# A nanobody against a LytTR family regulator

## The starting interface

The starting design is a nanobody (VHH) that sets all three CDR loops against a LytTR family transcriptional regulator from Bacillota. Every structure and binding outcome here is computed from modelled interfaces, and none is measured.

Target sequence: MSDCTIAAQVLEKREEPAEYLVDRMIRICRDQLMLPIRQTMERIDCHEICFMESRGHNVYIYTKNREIRIYQKLTDLVDLLPDYFHQCHKSYIVNLEYVVRLERTLLYMADGRMVPVSRTHQAETKEIYENYVNA

Starting design: EVQLQESGGGLVQAGGSLRLSCAASGRTNSIVITGWFRQAPGKEREFVAEILWRSDYTYYADSVKGRFTISRDNAKNTVYLQMNSLKPEDTAVYYCAAVGIGPPDWDYWGQGTQVTVSS

This is the structural model for those sequences.
């Protein structure tokens, strides 16, 4: 038995319509994230994602071995993701499974990378991380 | 703190199998990642496999994919490395290691267990 969450990605197209764009919805099932990459849908296990970064109109997904760029808004992703993800900055979502330390305004990731925590997210991030560590 | 103890090393013929164990003790709820490294004589220590402590998601070095399997028994705080289709080049001292809450480094290490694969 599995709980699957499907969310429609609304793609705004200013060009002539193409049938293949209708089928490019982002979805998640049992920690498997389906993403539109180039001309295909690629499956990525959420457990391999260390964190995500929004830059301009793109989200960059950082795994141990890859950097994956998708045309997406971070806010459209945050509600889809499993509960071990947390948005700690308007431009960053972290996977708590990879966080080894929180120091004031930085989350230290297990691979040595650091993710900023914005001022408006500091109290919530502290609470969520402490609950996660103590669970 | 976290303490790690390996066991299960030994001598095996090429094509054979061996299972290593790593028992974790101490503050095991502070473990984020555990894994295995190996070091052959005259070579640098190299990554073999790792497993996320909470989700059991796994990563492997390319040289062992399809032959080695890392797994964990949460109830026993023990990590296993099942090594199949062993080759002479797998000969090394195998180390269990962990990343804990704190510095983002592999700070916890076992003493190592020798694996020797004869041709």
């Amino acid at each position: 038995m599995s709980d699957c969450t499907i969310a429609a990605q609304v793609l705004e197209k200013r060009e002539e319509p193409a049938e293949y764009l209708v089928d490019r919805m982002i979805r998640i099932c049992r920690d498997q994230l389906m993403l539109p990459i180039r001309q295909t849908m690629e499956r990525i296990d959420c457990h391999e994602i260390c964190f995500m970064e929004s830059r301009g109109h793109n989200v960059y997904i950082y795994t141990k071995n890859r950097e994956i760029r998708i045309y997406q808004k971070l806010t459209d992703l945050v509600d889809l993701l499993p509960d071990y993800f947390h948005q700690c900055h308007k431009s960053y979502i972290v996977n708590l499974e990879y966080v080894v330390r929180l120091e004031r305004t930085l989350l230290y990731m297990a691979d040595g990378r650091m993710v900023p925590v914005s001022r408006t997210h500091q109290a919530e991030t502290k609470e969520i991380y402490e609950n996660y560590v103590n669970a | 703190e976290v303490q790690l103890q390996e066991s299960g090393g030994g001598l095996v013929q090429a094509g054979g199998s061996l299972r290593l164990s790593c028992a974790a003790s101490g503050r095991t709820n502070s473990i984020v990642i555990t894994g295995w490294f190996r070091q052959a004589p005259g070579k640098e220590r190299e990554f073999v496999a790792e497993i996320l402590w909470r989700s059991d998601y796994t990563y492997y070095a390319d040289s062992v994919k399809g032959r080695f399997t890392i797994s964990r028994d949460n109830a026993k705080n023990t990590v296993y490395l099942q090594m199949n289709s062993l080759k002479p080049e797998d000969t090394a001292v195998y180390y269990c290691a962990a990343v804990g809450i704190g510095p983002p480094d592999w700070d916890y290490w076992g003493q190592g267990t020798q694996v020797t694969v004869s041709s």

Numbering is sequential along each chain and follows no antibody scheme. The binder's CDR2 covers a largely polar area, with Tyr57 against target Asp45, His47 and Glu48, and Glu50 in a salt bridge with target Lys64. In CDR1, Val32 rests on target Tyr98 and Val100. CDR3 meets target Val133 through Ile101, Gly112 through Pro104, and the Val100 backbone through Gly102. Replacements always refer to the binder, and each variant is made from, and compared with, the best design so far.

## The CDR3 backbone and the CDR2 face

D105G removes a CDR3 aspartate that has no steady contact with the target. According to the prediction, this makes the binder far better at holding the target, and the replacement is carried forward. Gly105 forms a backbone-to-backbone hydrogen bond with target Ala110, while binder Ile33, Val99 and Pro104 gain contacts with target Tyr98, Ala110 and Tyr108, respectively. Glycine's small size and flexibility probably let the loop settle closer.

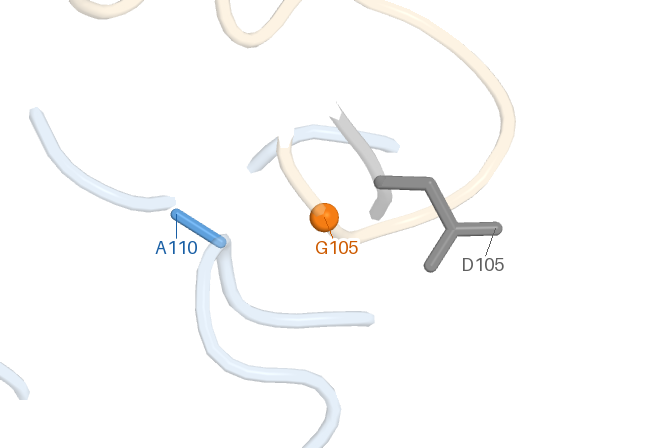
D105G beside target Ala110, with the old side chain in gray, the new residue in orange and the target in blue. Only one of the repeated predictions is pictured each time, with dashes for its possible hydrogen bonds; the text counts only contacts that most of the models share.

Y59P replaces the CDR2 tyrosine that lies against target Lys64. Introduced into the binder, it gives a predicted affinity that is severely compromised. The variant has no reliable placement on the target. Proline lacks both the aromatic ring and a backbone NH, so it may remove the contact and distort the binder's local structure.

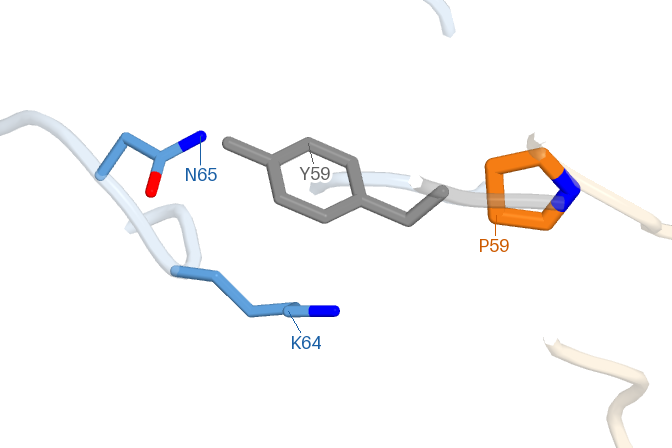
Y59P near target Lys64 and Asn65.

V32I/I33T/E50S/Y57N changes the residues touching target Val100, Tyr98, Lys64 and the Asp45/His47/Glu48 cluster, respectively. In this variant, the binder's modelled hold is much weaker, and no dependable binding position emerges. Losing a salt bridge, an aromatic ring and nonpolar surface together could explain this, but the individual effects cannot be separated.

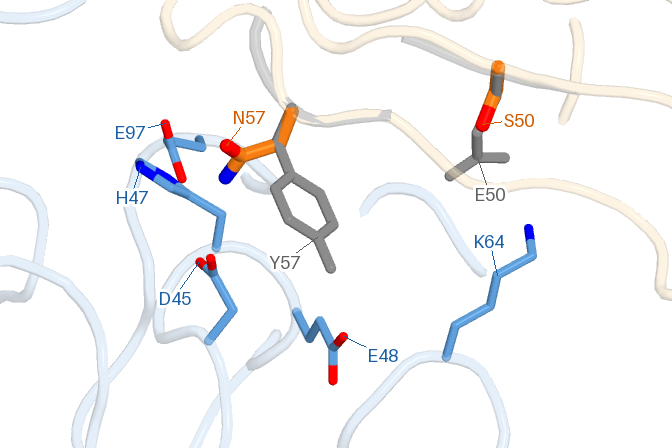
Y57N and E50S, laid onto the earlier design's pose, with target Asp45, His47, Glu48, Lys64 and Glu97.

E50D/L52V/Y57F/G102K alters the salt bridge to target Lys64, a leucine on target Glu97 and Tyr98, the tyrosine hydrogen-bonded to target Glu48, and the glycine paired with target Val100. The combination is expected to render the binder far less sticky. Asp50 keeps the salt bridge, but Val52 no longer reaches Glu97, Phe57 cannot make the hydrogen bond, and Lys102 loses the backbone pairing. Binder Pro104 also leaves target Val100 and Tyr108. The few contacts gained elsewhere apparently cannot offset these losses.

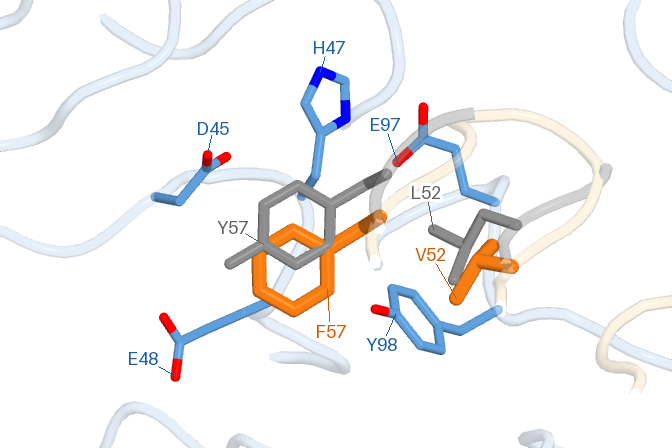
Y57F and L52V with target Asp45, His47, Glu48, Glu97 and Tyr98.

## CDR3 and CDR1 at the nonpolar patch

I101L reshapes the CDR3 side chain resting on target Val133. Predicted engagement of the target intensifies, and this variant becomes the best design so far. Leu101 touches target Val100 as well as Val133. Moving the branch point away from the backbone seems to let it span the two valines.

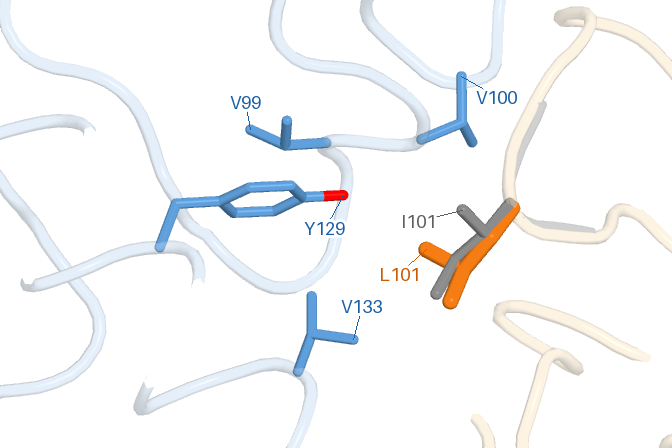
I101L among target Val99, Val100, Tyr129 and Val133.

D107G removes another CDR3 aspartate without a lasting target contact. According to the prediction, the variant binds worse than the best design so far. Gly107 makes no contact either. Binder Tyr59 and Leu101 each pick up a neighbor, but Gly102 loses its backbone bond to target Val100, and Pro104 slips off target Val100 and Tyr108. Asp107 may help hold the loop in shape.

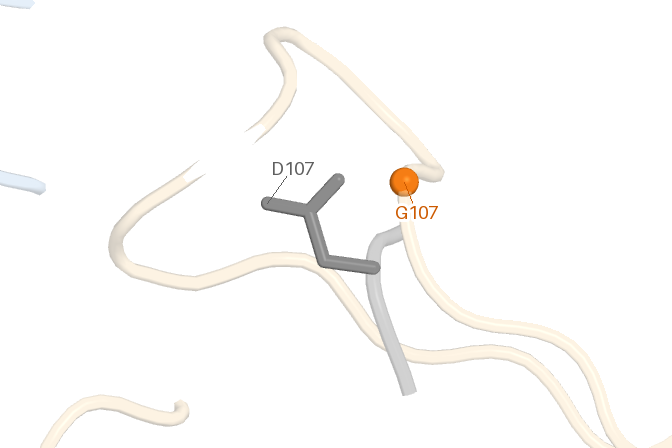
D107G, with no target residue close enough to be drawn.

V99I enlarges the binder's valine against target Ala110. The prediction leaves the binder essentially no better or worse at holding the target, and Val99 stays. Ile99 meets the same alanine, so the extra carbon seems to fit without finding anything new.

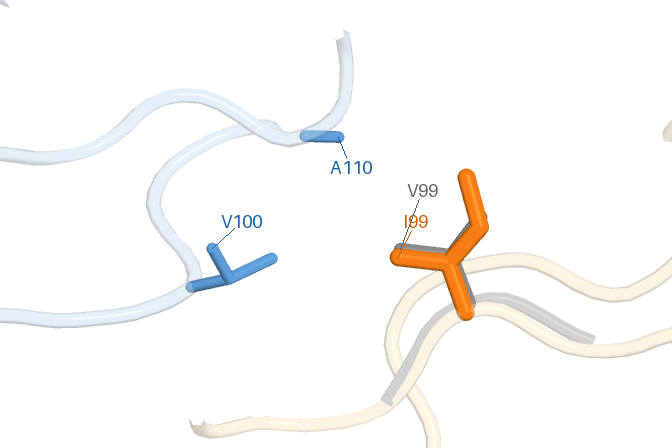
V99I near target Val100 and Ala110.

I33V shortens the CDR1 isoleucine that leans on target Tyr98. The computed affinity is heavily compromised. Val33 has no steady contact with the target, which suggests that isoleucine's extra carbon is needed to reach the tyrosine.

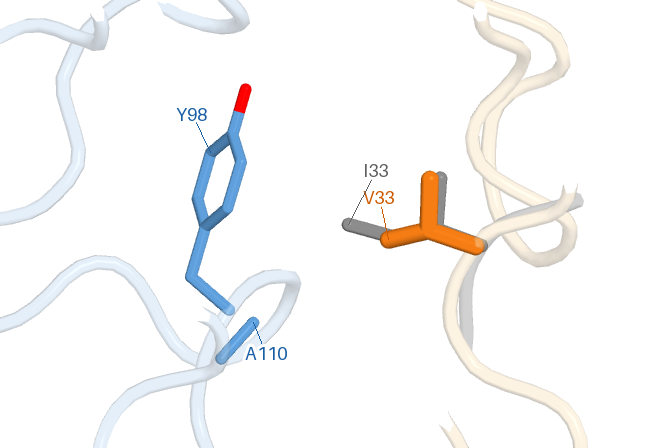
I33V near target Tyr98 and Ala110.

## Loop margins and the charged patch

D56G removes a CDR2 aspartate that stays clear of the target. The binder's predicted hold is about unchanged, and the replacement is not kept. Gly56 also stays clear, so this side chain probably contributes little.

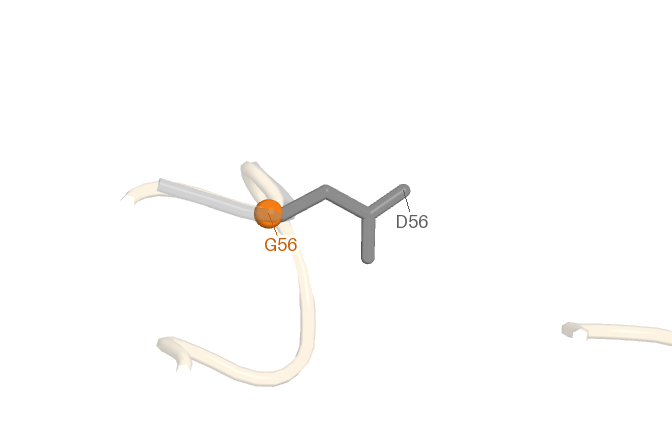
D56G, which has no target residue near enough to show.

T34M/T58A/G100T/P103I replaces two threonines without steady target contacts and two CDR3 residues that only graze target Val100. In the model, the combination renders the binder stickier toward the target, and all four replacements are carried forward. Met34 and Ala58 remain off the target, while Thr100 and Ile103 still only brush it. Binder Tyr59 gains a contact with target Glu48, but the contacts do little to explain the improvement, and no single replacement can be credited.

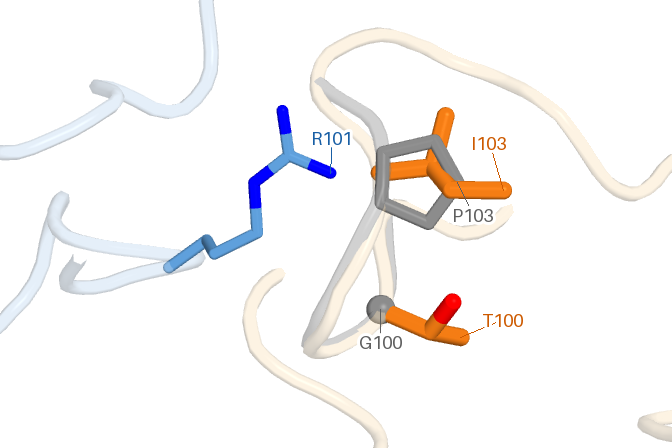
P103I and G100T near target Arg101.

E50H/S55T/Y59R/L101A changes the glutamate paired with target Lys64, a serine hydrogen-bonded to target Glu97, the tyrosine now touching target Glu48, Lys64 and Asn65, and the leucine between the target's valines. Modelled engagement wanes sharply. His50 loses the salt bridge and Ala101 hardly reaches the target, although Thr55 keeps its hydrogen bond. Arg59 pairs with Glu48 but brings positive charge close to Lys64. Repulsion and lost contacts plausibly outweigh the new pairing.

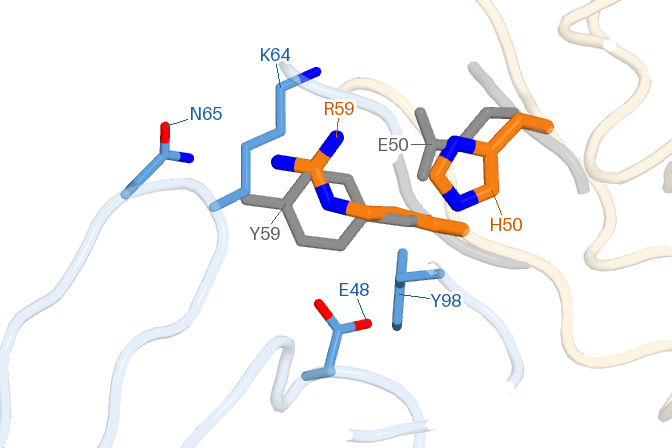
Y59R and E50H with target Glu48, Lys64, Asn65 and Tyr98.

## The CDR3 contact surface

P104R replaces the proline nestled against target Val100, Tyr108 and Gly112. The variant is predicted to bind far worse than the best design so far. Arg104 still meets Tyr108 and adds a hydrogen bond to the Gly112 backbone, but it loses Val100, and binder Tyr59 loses target Glu48. Proline's compact, rigid ring probably both fills this spot and steadies the loop.

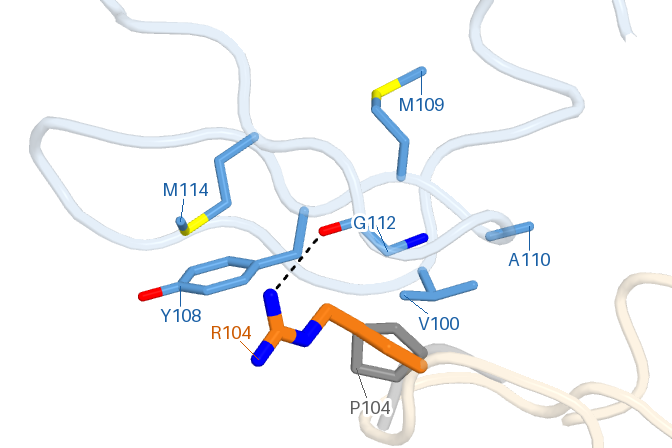
P104R among target Val100, Tyr108, Met109, Ala110, Gly112 and Met114.

L101F puts an aromatic ring in place of the leucine on target Val100 and Val133. According to the prediction, the binder is about as good at holding the target as before, so Leu101 stays. Phe101 keeps both valines and also reaches target Tyr129. The site appears to have room for the ring without rewarding it.

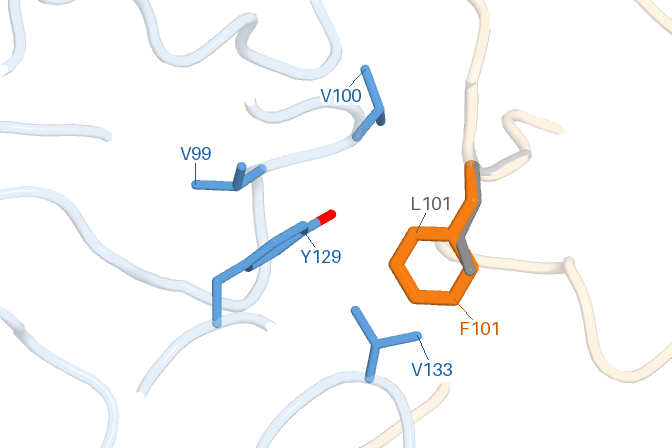
L101F among target Val99, Val100, Tyr129 and Val133.

## CDR2 against the target's helices

R54G/S55Y/Y59T/G105S replaces the arginine that lies on target Tyr132 and bonds to its backbone, the serine at target Glu97, the tyrosine at target Glu48, Lys64 and Asn65, and the glycine bonded to target Ala110. The expected affinity is greatly compromised, and the variant cannot be placed with confidence. Disturbing CDR2 and CDR3 together may leave too little to fix its orientation.

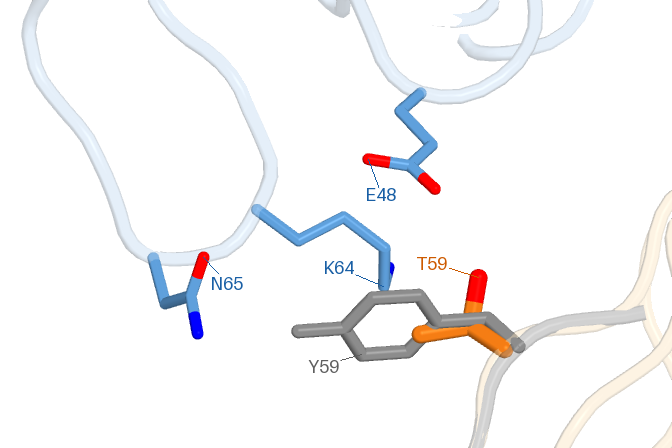
Y59T, laid onto the earlier design's pose, with target Glu48, Lys64 and Asn65.

R54S/Y59S/V99I/G105Y changes the same arginine, tyrosine and glycine, along with the valine on target Ala110. In this variant, the predicted hold is weaker. Ser54 trades target Tyr132 for a hydrogen bond to Glu97, Ser59 loses contact, and Tyr105 merely skims Ala110 without the backbone bond. Binder Phe47 reaches target Lys64, while Pro104 loses target Gly112. Since V99I is neutral alone, the other replacements are the likelier causes.

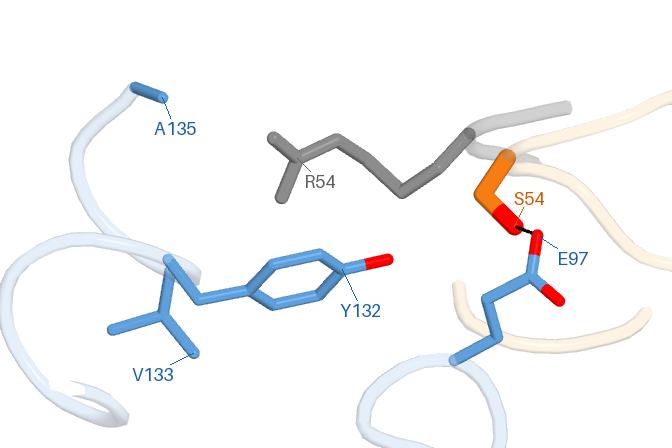
R54S with target Glu97, Tyr132, Val133 and Ala135.

Y57W enlarges the ring that covers target Asp45, His47 and Glu48 and hydrogen-bonds to Glu48. It is computed to render the binder neither appreciably more nor less sticky, and Tyr57 stays. Trp57 covers the same residues and bonds to Asp45 instead, apparently an even exchange.

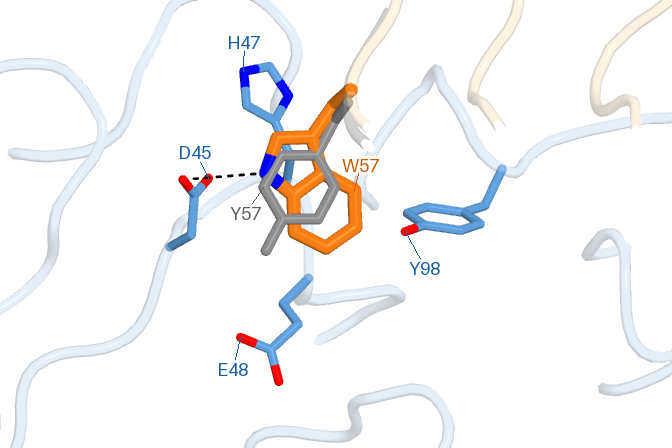
Y57W with target Asp45, His47, Glu48 and Tyr98.

S55L replaces the serine hydrogen-bonded to target Glu97. Predicted engagement of the target wanes. Leu55 touches target His47, Tyr84 and Glu97, but bonds to Glu97 only through its backbone, while binder Tyr57 gains a hydrogen bond to target Asp45. Despite the added contacts, a nonpolar side chain may suit the glutamate less well than a hydroxyl.

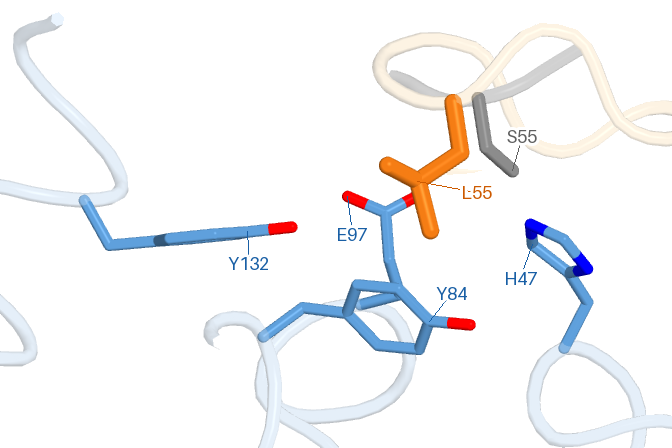
S55L among target His47, Tyr84, Glu97 and Tyr132.

## The interface as a whole

The best design overall carries T34M/T58A/G100T/I101L/P103I/D105G. It has a confidently modelled interface and is predicted to bind far better than the start.

Final design: EVQLQESGGGLVQAGGSLRLSCAASGRTNSIVIMGWFRQAPGKEREFVAEILWRSDYAYYADSVKGRFTISRDNAKNTVYLQMNSLKPEDTAVYYCAAVTLGIPGWDYWGQGTQVTVSS

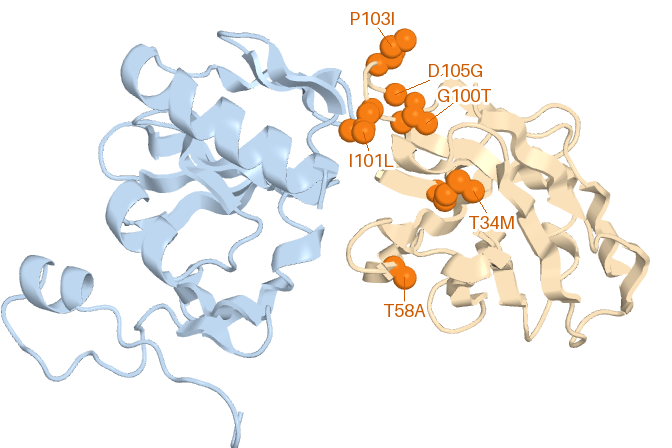
The final complex, with the target in pale blue, the binder in pale orange and the side chains that differ from the start as orange spheres.

The predictions favor a CDR3 that lies close to the target, with binder Gly102 and Gly105 bonding backbone to backbone with target Val100 and Ala110. Nonpolar side chains complete the fit: proline at binder position 104, leucine or phenylalanine at 101, valine or isoleucine at 99, and in CDR1 an isoleucine at 33 to reach target Tyr98.

In CDR2, they favor a small hydroxyl side chain at 55 facing target Glu97, and tyrosine or tryptophan at 57, each offering a ring and a hydrogen-bond donor to the acidic cluster. Binder Glu50 and Tyr59 at target Lys64, Leu52 on target Tyr98, and Arg54 on target Tyr132 also appear worth keeping, though most of that evidence comes from combined replacements.

The predictions argue against shortening binder Ile33, putting proline at 59, leucine at 55 or arginine at 104, and replacing Asp107 with glycine, even though it has no steady contact with the target. Positive charge near target Lys64 is also suspect.